# A helical minibinder against a GreA/GreB family elongation factor

The binder covered a patch of strands, loops and a short stretch of helix on a GreA/GreB family elongation factor from Verrucomicrobiota. Nothing was measured at the bench: all structures and binding effects were computational predictions.

Target sequence: MQKAPLRDAIIAQLHRELDLQKRAAQDARDEATSAESKAEGQYDMRGQEAAYLAEGQARLAAEVAESIAAYQALPLPDFSNDSVAAIGALITLEAKGKRGLYFLGPRHGGLEAQAGDLHFTVVTPSSPLGRQLLGRRVGDVVQLPGRGGPLPHTIVALA

Starting binder: SEEKKKKVEKIIKEIKRKINRKLKRIFKKHKKDREKILNALRKLITKEVEKRGAKNPDDVMSELMIYFEIKVDSYLQ

Folding the sequences together gives this model.
Amino acid sequence: MQKAPLRDAIIAQLHRELDLQKRAAQDARDEATSAESKAEGQYDMRGQEAAYLAEGQARLAAEVAESIAAYQALPLPDFSNDSVAAIGALITLEAKGKRGLYFLGPRHGGLEAQAGDLHFTVVTPSSPLGRQLLGRRVGDVVQLPGRGGPLPHTIVALA
Amino acid sequence: SEEKKKKVEKIIKEIKRKINRKLKRIFKKHKKDREKILNALRKLITKEVEKRGAKNPDDVMSELMIYFEIKVDSYLQ
């Protein structure tokens, strides 16, 4: 399977998120600057709070930018029925006849993306769910959350 | 049928949207305690699934629980 479209879909979603974070950081910075211009006193807490929020938004934008760079540099190795799951794998899980697609990525777990008809979720090996997948094979069983507690899922495909 | 499948997908998207708006408050309320956050989310998801009368409530619940656990773990990392 060609996996470049999956990576491209992830990068596109991250760019959208980066643009949102940059706008939020600029809005918070504009508020901080405006509060400082309005407040001639040395102790205007509203200006300090706005400056703190601006710095926090800039950190979020930097994290998204780091994720974009990681996906841009990500190798996309081929996986087969004999492979073990590793970063770059598209993993199909099945429980009760229903399938879900998960991309084992280096960053930004929880991101949903779509490439053509494929809807998938990014998981990372640093999370409990992603750690279960790392090193597993087709036919192996992993435990994912369900209504009444963990529900077994079978790995039915790696690509 | 394809029409019923699209209705269930729409319900899932709506619940994701509604609960995602509350995530930051839930994280702050429980001081980033993973178990308390997941328990609060399970209760909210159950309520939203029941309110909308999903045809396959156990399957809808499982999909939403997987989605939100992944998001919680990403946030707490």

The target patch had a nonpolar middle (Tyr102, Pro128, Leu129, Leu144, Pro145), with Glu112 on one side and the Gly146–Arg147 loop on the other. The binder's helix 3 lay across it, while helices 1 and 2 reached the edges. Each mutant was made from the running best and compared with it, beginning with the starting binder.

## Helix 3 and its flanks

Mutant 1 was p.Arg42Ala/p.Glu69Tyr/p.Gln77Asn. Arg42 in helix 2 had hydrogen-bonded to the target backbone at Gly146 and Arg147, Glu69 in helix 3 had rested on target Pro145, and terminal Gln77 had grazed target Ser126 and Ser127. The result was a loss of predicted affinity. The mutant could not be placed reliably, and the lost arginine hydrogen bonds were only one possible cause.

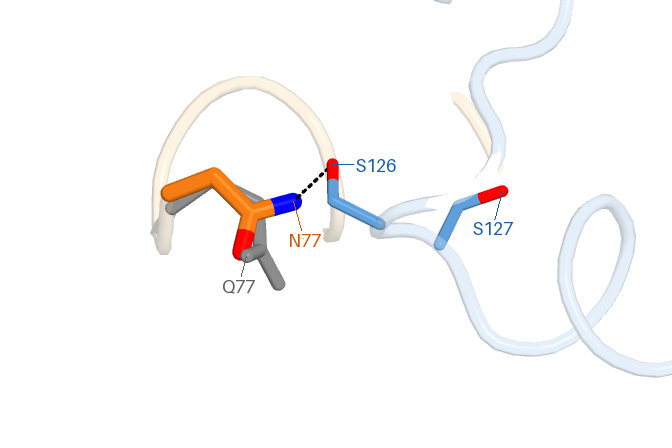
Binder p.Gln77Asn near target Ser126 and Ser127, with the old side chain gray, the new one orange and target residues blue. Each close-up shows one of several predicted models, with close polar atoms joined by dashes; the text goes by what most predictions agree on, which may be fewer bonds.

Mutant 2 carried p.Tyr67Asn/p.Ile70Val/p.Gln77Ser. Besides Gln77, it replaced two helix 3 residues: Tyr67, which lay against target Glu112, and Ile70, nestled among target Tyr102, Gly110, Thr121, Val123 and Leu129. With these substitutions, predicted affinity fell. The pose was uncertain, but the shorter side chains may have left the interface underfilled.

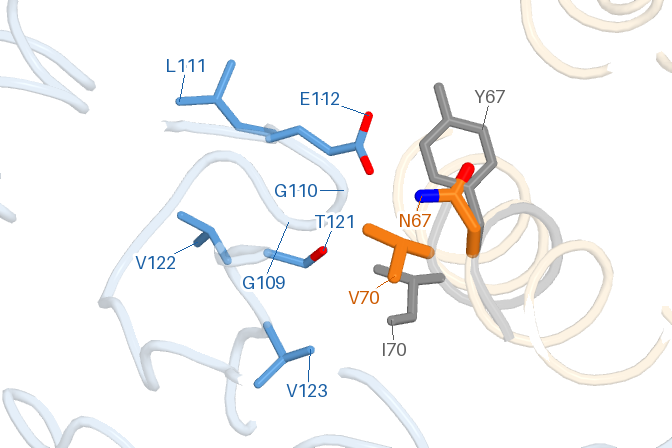
Binder p.Ile70Val and p.Tyr67Asn overlaid on the earlier pose, near target Gly110, Glu112 and Val123.

Mutant 3, p.Asp58Ser/p.Glu69Asp, changed the helix 3 aspartate that formed a salt bridge with target Arg147 and shortened the glutamate on target Pro145. Predicted binding suffered. No dependable pose emerged, although serine could not have replaced the charge pairing.

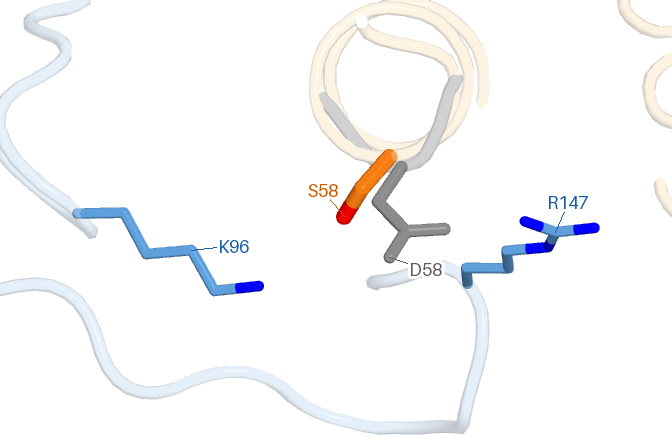
Binder p.Asp58Ser overlaid on the earlier pose, with target Lys96 and Arg147.

In mutant 4, p.Met65Phe/p.Ile66Tyr, both old residues sat mid-helix 3 against target Pro145, and Ile66 also met target Tyr102 and Leu144. When the pair entered the running best, modelled binding declined sharply. The placement was unresolved; the rigid aromatic rings may have been too bulky here.

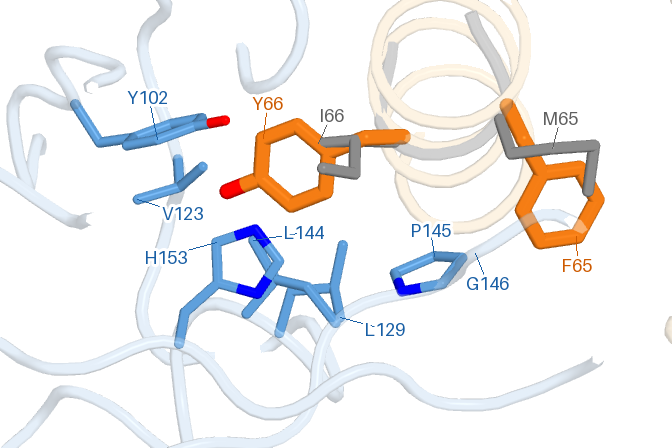
Binder p.Ile66Tyr and p.Met65Phe overlaid on the earlier pose, near target Tyr102, Leu144 and Pro145.

Mutant 5 was p.Arg42Ile/p.Asp58Ser/p.Ser74Ile. Arg42 and Asp58 had held the target's Arg147 loop, and Ser74, late in helix 3, had hydrogen-bonded to the backbone of target Gly109. Its computed association was strongly disfavored relative to the running best. There was no trustworthy pose, but polar links had plausibly been lost at both ends of the interface.

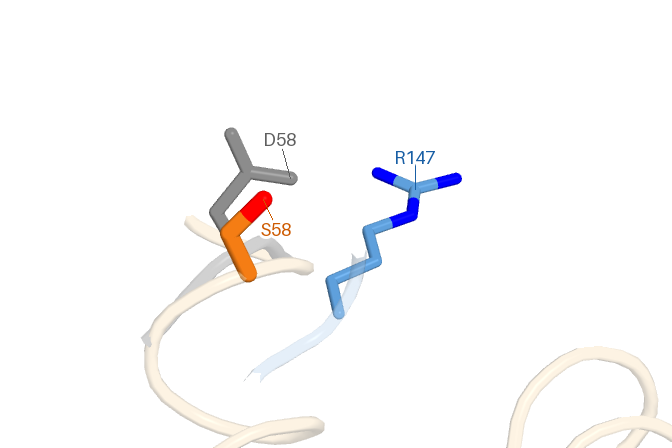
Binder p.Asp58Ser overlaid on the earlier pose, beside target Arg147.

Mutant 6, p.Asp58Glu/p.Ser62Tyr, lengthened the acid paired with target Arg147 and enlarged a helix 3 serine that skimmed target Pro145, Gly146, Arg147 and Leu151. It gave a large loss of predicted affinity and no settled pose. Since the charge was preserved, crowding by tyrosine or a misplaced carboxylate seemed likely.

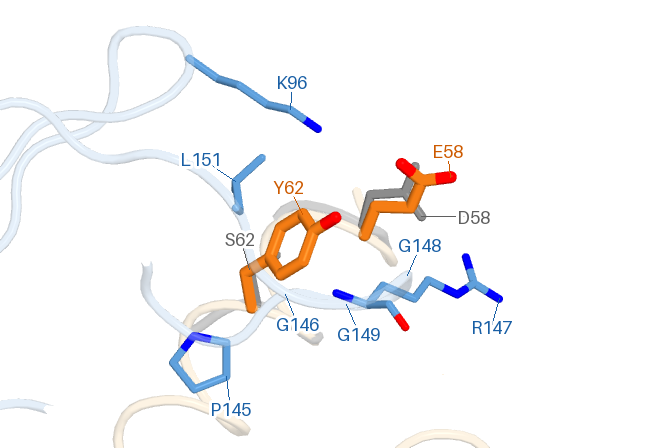
Binder p.Ser62Tyr and p.Asp58Glu overlaid on the earlier pose, near target Lys96 and the Pro145–Gly149 stretch.

## The side facing target Glu112

Mutant 7 carried p.Lys16Leu/p.Lys71Arg. Lys16 in helix 1 had formed a salt bridge with target Glu112, while Lys71 in helix 3 only brushed target Gly110. Through these changes, predicted affinity fell steeply. The pose was unreliable, and the removal of Glu112's charge partner was the readier explanation.

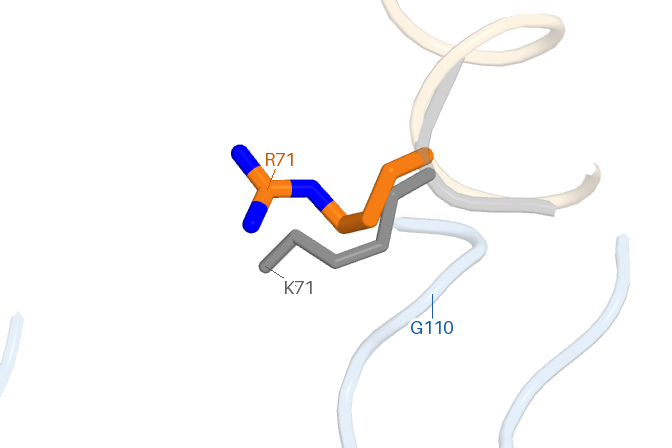
Binder p.Lys71Arg overlaid on the earlier pose, beside target Gly110.

Mutant 8, p.Lys16Thr, changed that same bridging lysine alone. Predicted binding suffered badly. Although no firm pose was found, this isolated the position: threonine, uncharged like leucine, presumably could not stand in for a long, positive side chain reaching target Glu112.

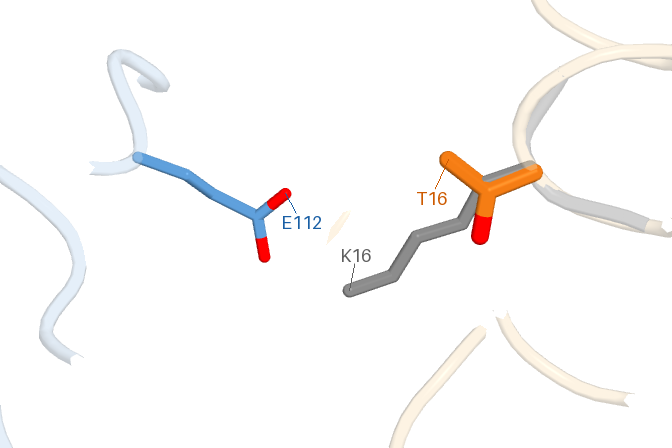
Binder p.Lys16Thr overlaid on the earlier pose, with target Glu112.

## The face toward target Pro145 and Arg147

Mutant 9 was p.Met65Gln/p.Ile66Met/p.Gln77Asn, altering the pair on target Pro145 and the terminal residue near target Ser126. Once these were introduced, modelled binding declined. The placement was doubtful; a polar amide and a flexible methionine may have suited the nonpolar patch less well.

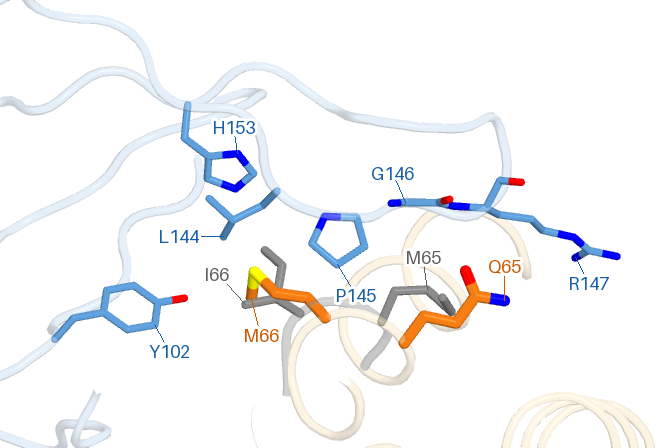
Binder p.Ile66Met and p.Met65Gln near target Tyr102, Leu144 and Pro145.

Mutant 10 carried p.Thr46Asp/p.Glu50Asp/p.Ser74Asp. In helix 2, Thr46 had no lasting target contact and Glu50 only grazed target Arg147; Ser74 bonded to the backbone of target Gly109. Its predicted association was favored, and it became the running best.

Asp46 and Asp50 both formed salt bridges with Arg147, while Asp74 kept the Gly109 hydrogen bond and also leaned on target His108. Elsewhere, binder Asp59 paired with target Lys96, Ser62 bonded to the Arg147 backbone, and Ile70 reached Gly109. Surrounding the arginine with carboxylates probably helped, though no substitution could be credited alone.

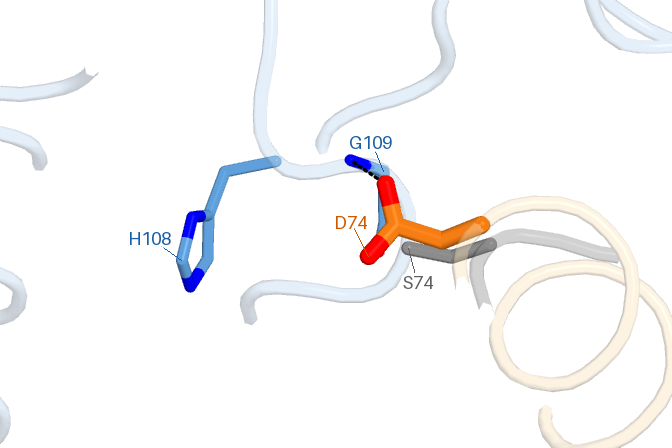
Binder p.Ser74Asp beside target His108 and Gly109.

Mutant 11 was p.Lys24His/p.Asp46Asn/p.Ser62Ala. Lys24 in helix 1 had brushed target Gln57, while Asp46 and Ser62 held the side chain and backbone of target Arg147, respectively. Predicted affinity showed a loss. His24 made no stable contact, Asn46 offered a hydrogen bond in place of the salt bridge, Ala62 merely skimmed the loop, and Met65 left target Gly146. A looser hold on that loop was the likely cause.

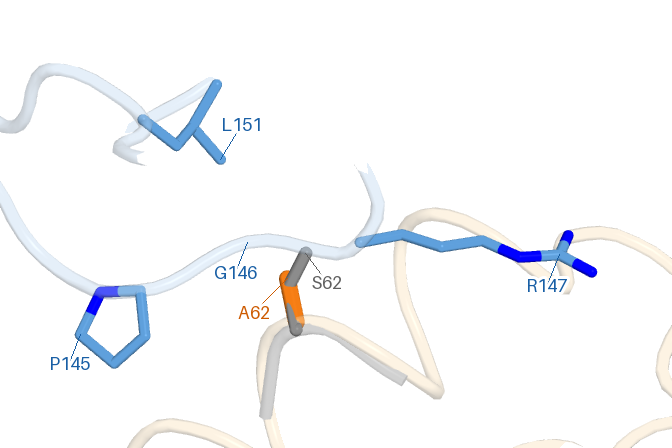
Binder p.Ser62Ala near target Pro145, Gly146, Arg147 and Leu151.

Mutant 12, p.Met61Ile/p.Met65Phe/p.Ile66Tyr, combined the earlier aromatic pair over target Pro145 with a change to the helix 3 methionine lying on target Arg147. With this set, predicted affinity dropped far. The pose was indeterminate, and the result echoed mutant 4 without isolating Ile61.

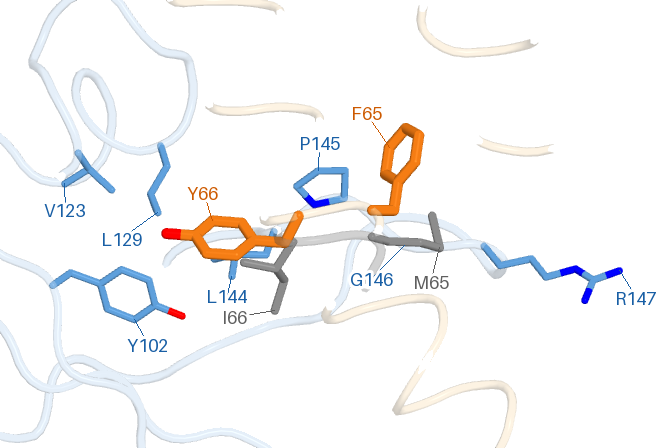
Binder p.Ile66Tyr and p.Met65Phe near target Tyr102, Leu129, Leu144 and Pro145.

Mutant 13, p.Arg42Glu, reversed the charge of a helix 2 residue that had no persistent target contact in the running best. Predicted binding suffered severely, and the binder could not be placed with confidence. The contacts did not explain this. Another acid one turn from Asp46 may have disturbed the binder itself.

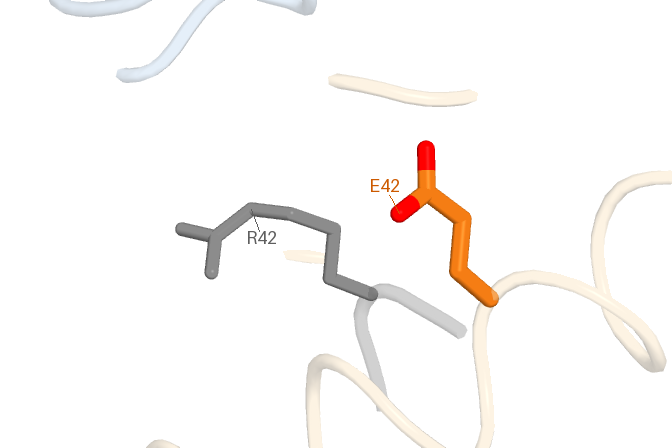
Binder p.Arg42Glu overlaid on the earlier pose, with no target residue close enough to be drawn.

Mutant 14 was p.Ser62Met/p.Lys71Ala. Ser62 had bonded to the backbone of target Arg147, and Lys71 lay at the margin by target Gly110. On their introduction, modelled binding declined steeply, with no clear pose. Together with the tyrosine and alanine mutants, this suggested that position 62 needed a small hydrogen-bonding group, though it was never changed alone.

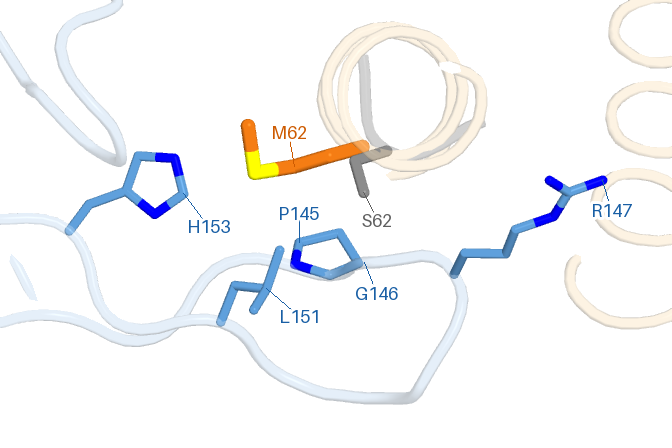
Binder p.Ser62Met near target Pro145, Gly146, Arg147 and Leu151.

Mutant 15 carried p.Arg34Tyr/p.Ile66Met/p.Gln77Asn. Arg34 in helix 2 had grazed target Pro128, Ile66 sat on the nonpolar patch, and Gln77 now hydrogen-bonded to target Ser126. Its computed association was heavily disfavored. The pose was ambiguous, and a poorer fit at position 66 or a shorter reach at 77 could have contributed.

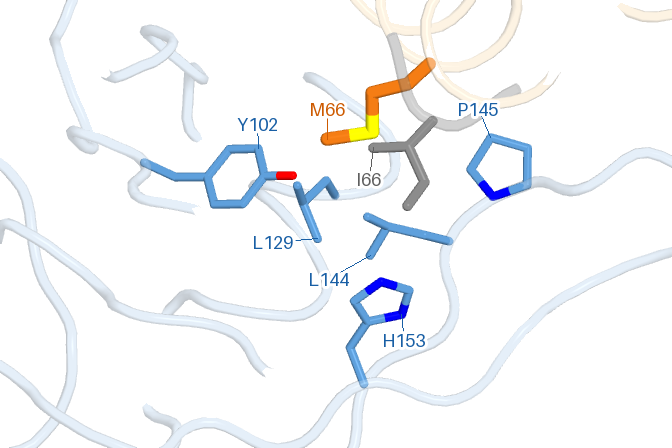
Binder p.Ile66Met near target Tyr102, Leu129, Leu144 and Pro145.

## Helix 3 and the charged rim

Mutant 16, p.Asp59Glu, lengthened a helix 3 acid that in this comparison bridged target Lys96 and Lys98. Predicted affinity was roughly at parity, and the running best was retained. Glu59 lay against Lys98 and kept that salt bridge but lost Lys96, apparently an even trade.

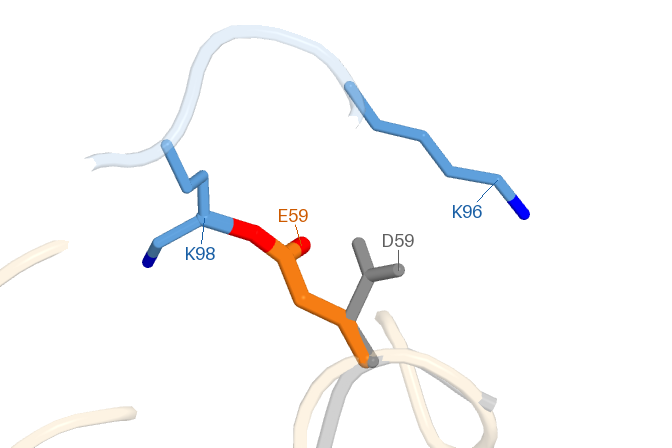
Binder p.Asp59Glu with target Lys96 and Lys98.

Mutant 17, p.Met65Ile, replaced the methionine resting on target Pro145 and Gly146. Through this substitution predicted affinity rose, and it was carried forward. Ile65 lay against Pro145 and Arg147; binder Arg42 regained its bond to the Gly146 backbone, while Asp58 lost some close contact with Arg147. A compact, branched hydrocarbon seemed to fit this spot, consistent with the poorer showing of mutants bearing bulky phenylalanine or polar glutamine.

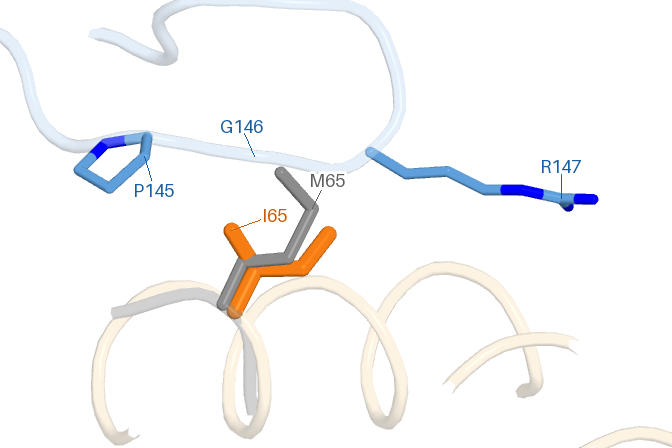
Binder p.Met65Ile beside target Pro145, Gly146 and Arg147.

Mutant 18 was p.Arg42Glu/p.Asp46Ile/p.Asp59Glu. The old residues had engaged the target's Gly146 backbone, Arg147 and Lys96, respectively. Predicted binding suffered greatly, and no credible pose remained. Glu59 alone had been tolerated, so suspicion fell on Glu42, already costly by itself, and on the lost Asp46 salt bridge.

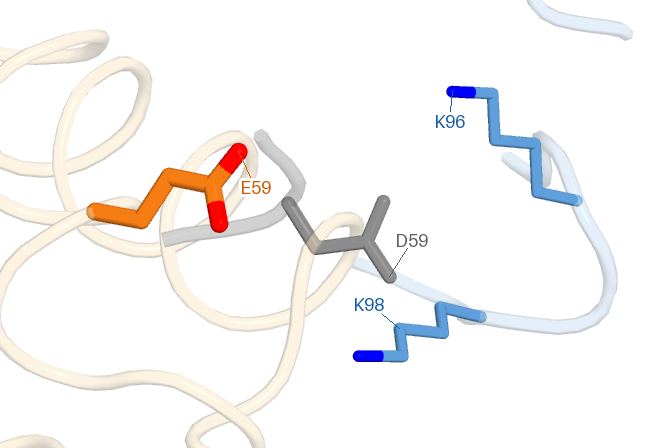
Binder p.Asp59Glu overlaid on the earlier pose, with target Lys96 and Lys98.

Mutant 19, p.Met61Ser/p.Tyr67Lys, replaced helix 3 residues lying against target Arg147 and Glu112, respectively. When the pair was introduced, modelled binding improved, giving a new running best.

Ser61 stayed against Arg147 and added a hydrogen bond, while Lys67 stayed against Glu112 and added a salt bridge. Binder Asp46 and Asp58 drew close to Arg147 and the Asp50 salt bridge was re-established, although Arg42 lost its bond to Gly146. Each charged target residue had gained a complementary partner, a likely benefit that could not be apportioned between the substitutions.

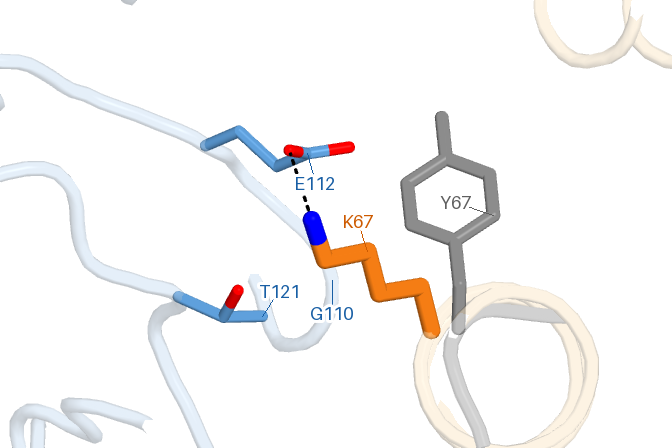
Binder p.Tyr67Lys near target Gly110, Glu112 and Thr121.

## The whole interface

Mutant 19 was the best design overall, with a confidently modelled interface and far better predicted binding than the start. It carried p.Thr46Asp/p.Glu50Asp/p.Met61Ser/p.Met65Ile/p.Tyr67Lys/p.Ser74Asp.

Final binder: SEEKKKKVEKIIKEIKRKINRKLKRIFKKHKKDREKILNALRKLIDKEVDKRGAKNPDDVSSELIIKFEIKVDDYLQ

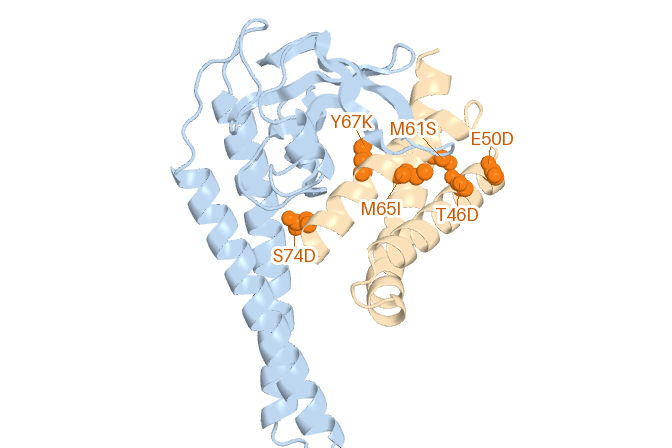
The final complex, with the target pale blue, the binder pale orange and side chains that differ from the start as orange spheres.

## What the target wants

The predictions favored an aliphatic center with matched charges on either side. Binder Ile65, Ile66 and Ile70 covered the target surface around Pro145, Tyr102, Leu144 and Leu129. Target Arg147 was best served by aspartates at binder positions 46, 50 and 58 and small hydroxyl side chains at 61 and 62. Target Glu112 called for long, positive partners at 16 and 67, while either acid at 59 suited the target's lysine edge. At the far end, binder Asp74 bonded to the target's Gly109 backbone, and Gln77 to Thr124 and Ser126.

The clearest things to avoid, each predicted from a single substitution, were trading Lys16 for a short neutral residue and making Arg42 acidic, even though that arginine held no steady contact in the final design. Combined substitutions also argued, less directly, against aromatics at 65 and 66, bulk at 62, and removing the charge at 46 or 58.